Design review of a minibinder against a Mycolicibacterium fortuitum pyrophosphohydrolase domain protein

The site on this dATP/dGTP pyrophosphohydrolase domain-containing protein posed a problem of mixed chemistry. Its helices presented a long stretch of aliphatic and aromatic side chains bordered by acidic and basic ones, so a binder had to cover the greasy surface without burying unpaired charges. The starting minibinder had 63 residues and faced the site with two helices.

Target sequence: MTTLHFEHQLVSVLGDIRDVFNHIRDDDNERWKLTDEDVEHRAADLFYVASGDHHSWEQLDADRREQYRRMARASYGLPVDVRIAPNVIDAKHIERQAEFSARTFGPGTRTAGVLDHIAKELEEIRKAPTDLSEWADVIILALDGAWRTGAAPQAIIDAIVAKQEKNEARDWPDWRGQDPDKAIEHNRGGDA

Starting binder sequence: MKTKEELREIHEDFEFEALFLYSRARRIMETGDATPEEQEKLLRELRDFLRRLRAFYEEVKAN

The predicted pose of the binder on its target:
């Protein structure tokens, strides 16, 4: 599939999805129409939720206001406390994910179910190892499993960082002498 | 038959899922760095989402 062909198909399907959402909302809110005033009010609300200072909306530069207007149009009908596109996996992200997981899949450790799902995603990775979304599914499930142990979101982040630091300090064998299809174990001669 | 509250909750779940799909789509378009396999998978997931959303809309109309 060419890049131009992909982009046309993507825009088309996203448009169809938005059209269905609009139809659902029109059936519930028959009188509600999205005016320029509505977009402006929602954009300011999104900015306030993000910044905590509603009074500075009028002083925000034009490019930033237009970014919020685009977000307001794209998020129409969603609660204003839904934040657009955090590209950071931080404690707030994990907290938001945990709230979704608890509401959708119920409370509890659910360790066996989470592990079963991870195993299925590992098979998808074997079929398509360059498919980033399958790898992302495993990461999402691992974070869910960790949260369900009772760990606070920040503790999860801290544990990941600490494990990376520990691994960086270990003595690993030269990868060129290892089977690339097998797990590599660290050299134990330097460990206490 | 679902209650109006139940339909609203399902509607909110669809909206929440759409945010994640939109975020993935936006990232791929911004980077331009997606394999044909990643592109096809995203389109497949979006088309499946659309099919499920349309089915939900038919249920909403029936209530």

All structures and binding effects described here were computed, not measured. Each variant was built on the current lead, initially the starting design, and compared with it. Changes always refer to binder residues.

Predicted affinity for the target fell after F14->H, L43->A and L46->H. Binder F14 had rested on target F21, L43 on target M1, F6, Q9 and L10, and L46 on target V13 and L14. The variant could not be placed reliably, leaving no new contacts to examine. Loss of hydrophobic surface was a likely cause, though no single change could be blamed, and all were dropped.

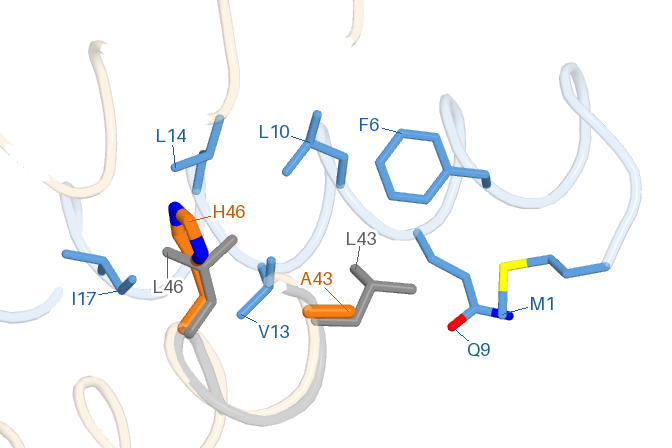
L46->H and L43->A near target F6, L10, V13 and L14, with old side chains in gray, new ones in orange and target residues in blue. In every panel, a dashed line is a polar contact in that particular model; only those that persist from model to model count as bonds in the text.

The variant with L19->I, E40->A and R54->S honestly looked like a wash in the prediction. Position 19 made no consistent contact with either side chain. Binder E40 had only grazed target M1, which alanine no longer reached, and serine at 54 kept a faint touch on target V20 while losing one on D16. Little seemed to be at stake, and the starting design stayed.

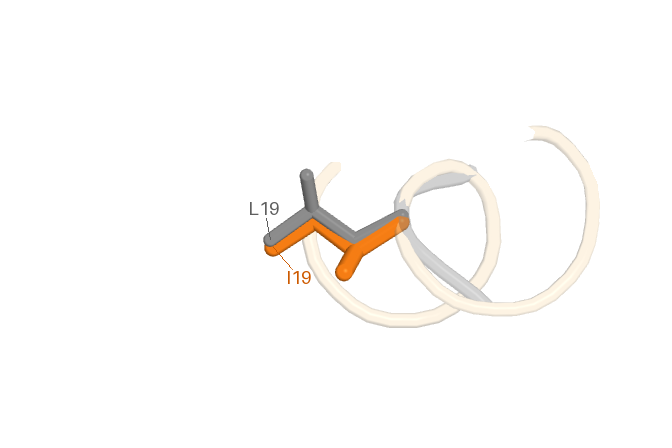
L19->I, with no target residue near enough to be drawn.

E15->D left the modelled complex about as stable as before. The glutamate had lain against target F21 and formed a salt bridge with target R25, whereas the shorter aspartate only brushed F21. The bridge apparently contributed little in this setting, as is common for ion pairs exposed to water. The change was not kept.

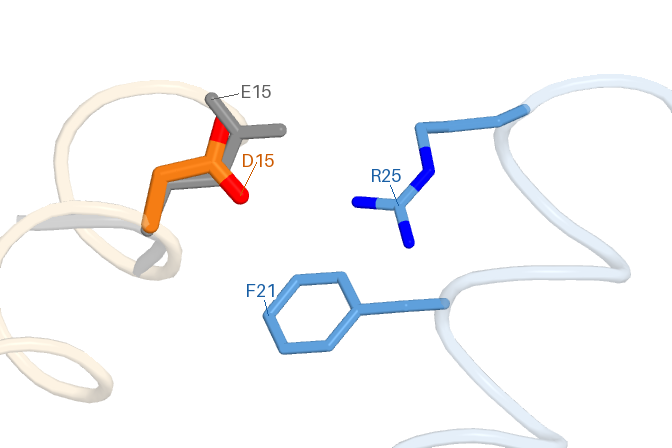
E15->D beside target F21 and R25.

E38->L appeared inconsequential for predicted binding. Neither side chain held a contact with the target, so the added hydrophobic surface presumably had nothing to bury itself against. The starting design remained the current lead.

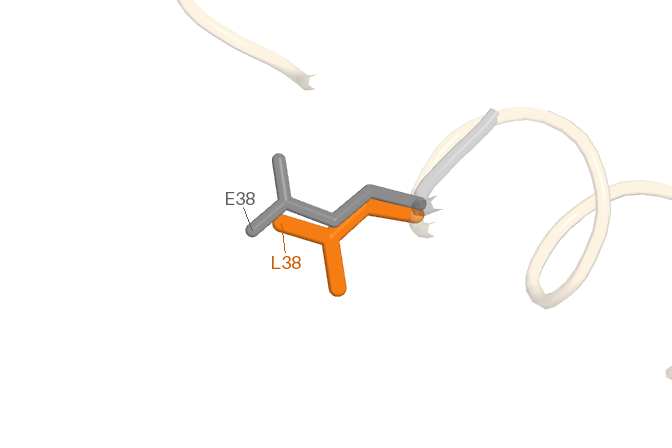
E38->L, with no target residue within drawing range.

The model indicated improved binding for E15->W with Q39->K. The binder shifted, and position 15 traded target F21 and R25 for target R42, D45, L46, Y76, G77 and L78, including a hydrogen bond to the Y76 backbone. An indole suits such a patch because it offers both a broad face and a hydrogen bond donor. Binder R8 also gained a salt bridge with target D38 and hydrogen bonds to the backbone of target R31 and K33. Lysine at 39 lay on target F6 as glutamine had. The effects of the two changes were not separated, and both went into the new lead.

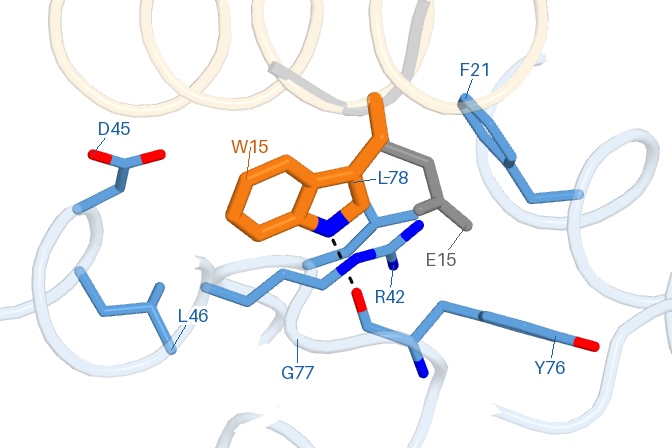
E15->W among target F21, R42, D45, L46, Y76, G77 and L78.

With F20->M, binding rose, per the model. The phenylalanine had packed against target V49, which the methionine only skimmed, so the local contact did not explain the gain. Elsewhere, binder Y22 picked up target L78 and binder M29 picked up target F6, suggesting that the more flexible side chain let the first helix settle differently. This variant became the current lead.

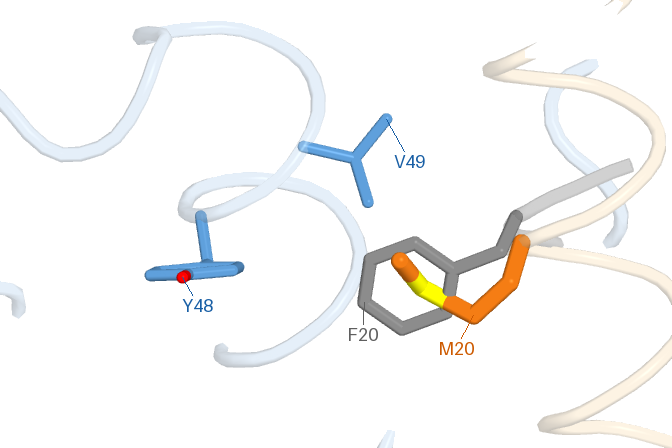
F20->M next to target Y48 and V49.

Computed affinity was reduced after R8->H, F49->Y and L50->N. Histidine at 8 made a hydrogen bond to target D38 but lost the arginine's salt bridge and its bonds to the target backbone. Positions 49 and 50 both stayed on target I17 while giving up target F21 and D16, respectively. The second helix gained contacts with target V20, R31 and W32, but the first lost packing on target F21 and I24. Weaker charge pairing and added polarity on a greasy face may both have contributed, and the variant was set aside.

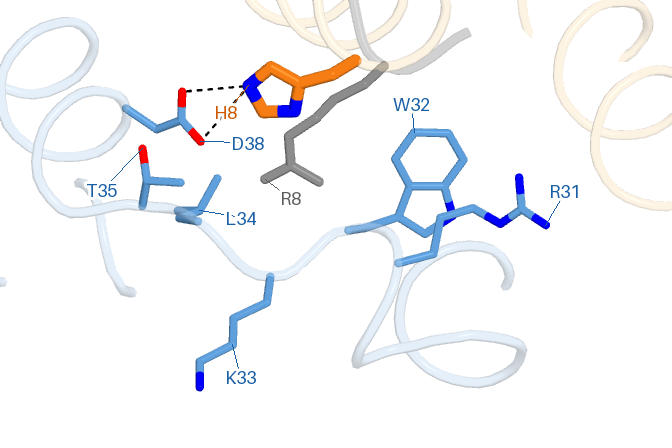
R8->H with target R31, W32, K33 and D38.

The F14->W variant looked like a step backward in the prediction and was not kept. Both rings sat against target F21, and the contacts offered no explanation for the loss.

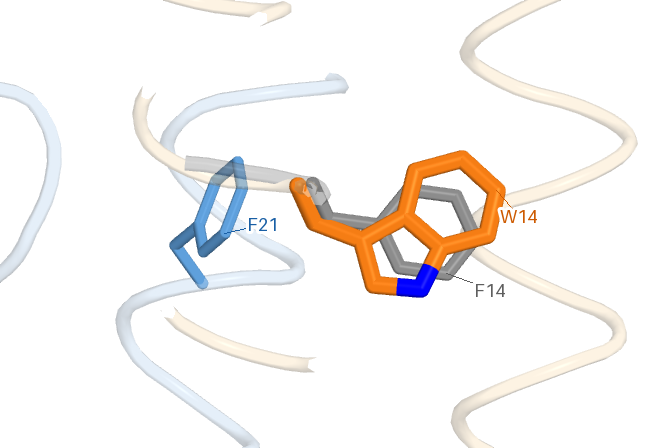
F14->W against target F21.

Together, M29->F, L53->Y and R54->I greatly destabilized the modelled complex. Binder M29 had touched target F6, E7, L10 and P86, L53 had covered target V20 and F21, and R54 had been peripheral. No dependable binding arrangement emerged for the variant. Rigid aromatic rings may have crowded sites that aliphatic chains had fitted, but this remained a guess, and the current lead stood.

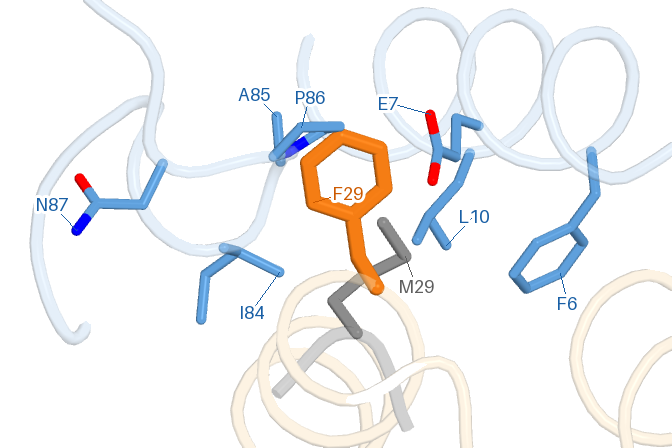
M29->F near target F6, E7, L10, I84 and P86.

The combination of E12->M, W15->D and M29->V appeared beneficial to predicted binding. Position 12 gave up a salt bridge with target R42 and packed instead on target L34, D38 and Y76. At 15, tryptophan had lain against target F21, R42, L46 and L78 and bonded to the Y76 backbone. Aspartate there paired with both target R25 and R42, touched target Y76 and hydrogen bonded to the backbone of target G77. Valine at 29 left the methionine's partners for target I84.

Around these changes, binder H11 gained a hydrogen bond to target R25, L7 reached target W32 and F16 reached target R42, while binder R8 lost its backbone bonds and H11 left target I24. An acid between two arginines, with nonpolar packing alongside, plausibly suited this patch, although credit belonged to the whole set. All three changes were carried forward.

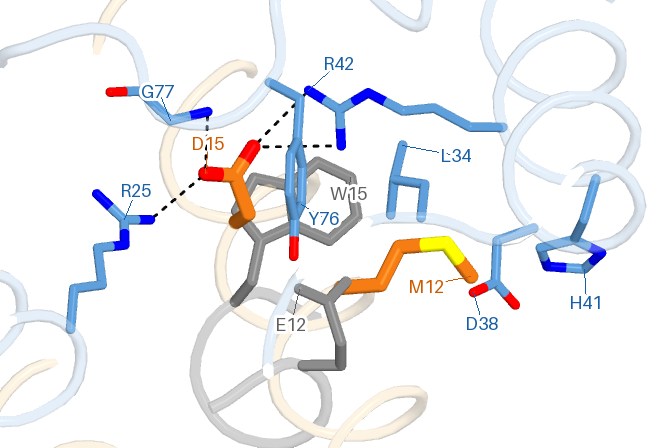
W15->D and E12->M among target R25, L34, D38, R42, Y76 and G77.

Modelled binding was severely impaired by R8->M, E30->D and V60->T. The binder shifted, and position 8 left target W32 and its salt bridge with target D38 for target S75 and L78. Position 60 exchanged packing on target W32 for a backbone hydrogen bond with target R31, while position 30 stayed out of contact. Binder L7 and H11 also lost target W32, and H11 lost its bond to target R25, though binder Y57 gained one to target D27. Uncovering the target's tryptophan and breaking the ion pair probably both mattered. None of the changes was kept.

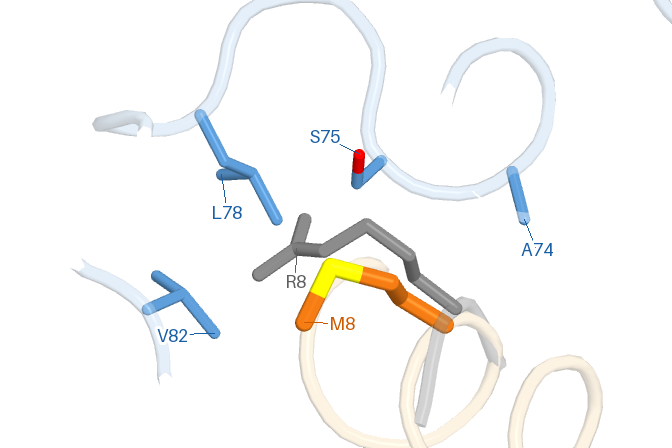
R8->M with target A74, S75, L78 and V82.

When D15->E was tried, binding dropped sharply, per the model. Glutamate kept target R25 and Y76 and added target F21, but lost the bridge to target R42 and the bond to the G77 backbone. Binder H11 swapped its hydrogen bonds to target R25 and Y76 for packing on target F21 and I24, and binder M12 lost target L34. The two acids had been interchangeable in the starting design, so the extra methylene seemed to matter only once this polar network had formed. Aspartate stayed.

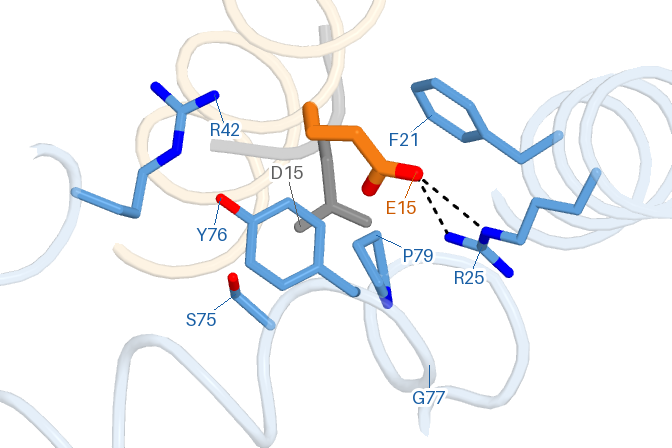
D15->E among target F21, R25, R42, Y76 and G77.

Expected affinity was essentially unchanged after F14->L. Leucine kept the contact with target F21, and binder L53 gained target I17 while binder L7 and R8 lost target W32. An aromatic ring therefore seemed unnecessary at 14, but the current lead retained phenylalanine.

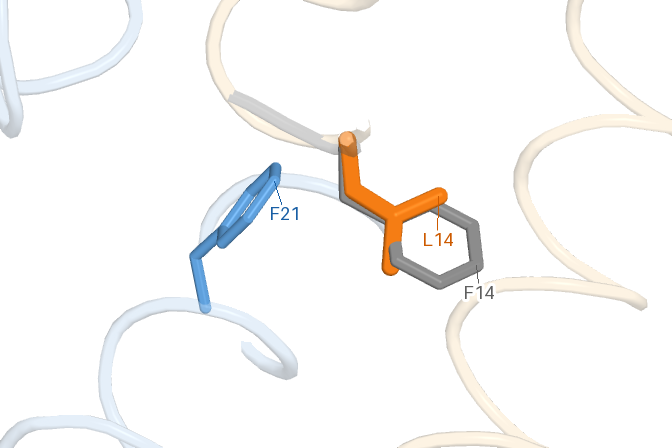
F14->L against target F21.

The variant with E30->M and L50->P frankly looked like a large step backward in the prediction, and it had no trustworthy placement on the target. Binder E30 had made no lasting contact, whereas L50 had rested on target D16 and I17. Proline lacks the backbone hydrogen bond donor that a helix needs, so distortion of the second helix was the likelier cause, though it was not tested alone. Both changes were dropped.

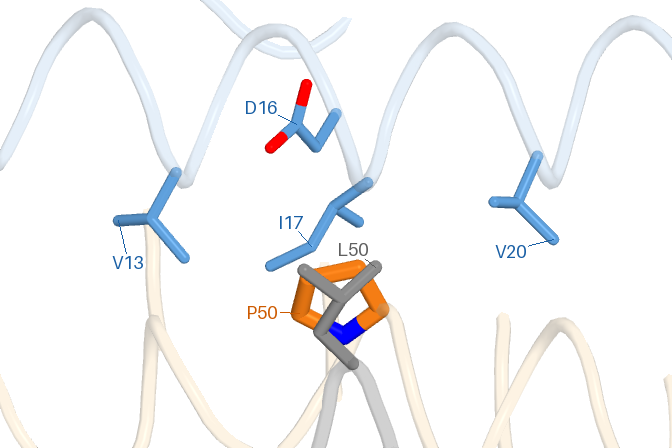
L50->P near target V13, D16, I17 and V20.

R54->W left the stability of the computed complex about the same. Tryptophan packed against target V20, where arginine had only grazed target D16 and V20, and binder L7 lost target W32. Extra bulk at this edge brought no evident net benefit and was not adopted.

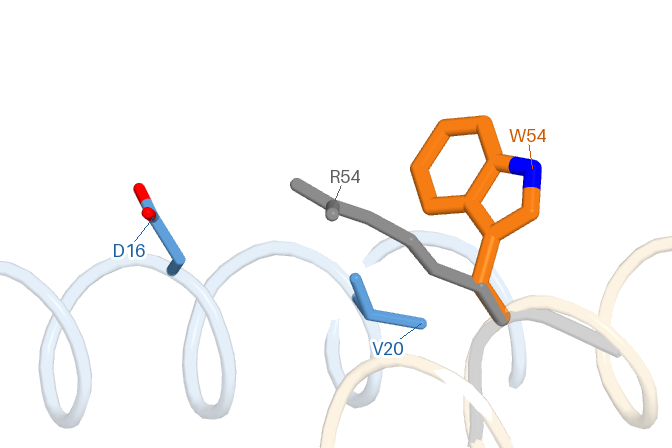
R54->W beside target D16 and V20.

The best design overall carried E12->M, E15->D, F20->M, M29->V and Q39->K relative to the start. It was predicted to bind far better than the starting design, with a confidently modelled interface.

Final binder sequence: MKTKEELREIHMDFDFEALMLYSRARRIVETGDATPEEKEKLLRELRDFLRRLRAFYEEVKAN

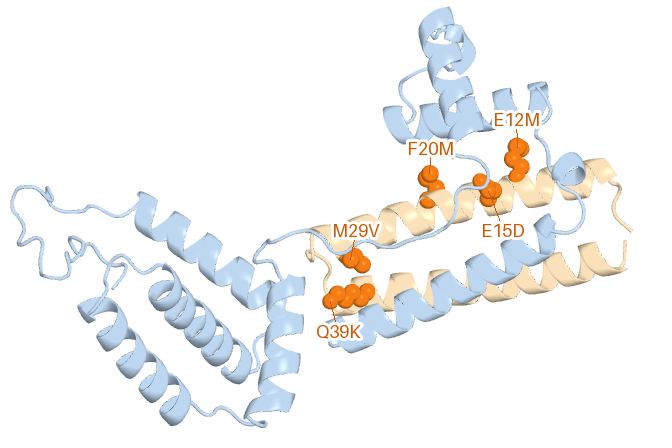
The final complex, with the target in pale blue, the binder in pale orange and side chains that differ from the start as orange spheres.

The predictions favored a continuous, largely hydrophobic face on the second helix, where binder L43, L46, F49, L50, L53, F56 and Y57 followed the target from F6 to I24. On the first helix, they favored phenylalanine or leucine at 14 against target F21, and methionine over phenylalanine at 20. The charged patch was best served by a short acid at 15 between target R25 and R42, accompanied by binder H11 as a hydrogen bonding partner, M12 against target L34 and Y76, and R8 paired with target D38. Binder L7, F56 and V60 helped cover target W32. The changes tried at binder 19, 38 and 40, and serine or tryptophan at 54, made little difference.

The predictions argued against tryptophan at binder 14, and against glutamate at 15 once the polar network was in place. On the weaker evidence of combined changes, they also favored keeping arginine at 8 and avoiding smaller or more polar side chains, or a proline, along the hydrophobic face of the second helix.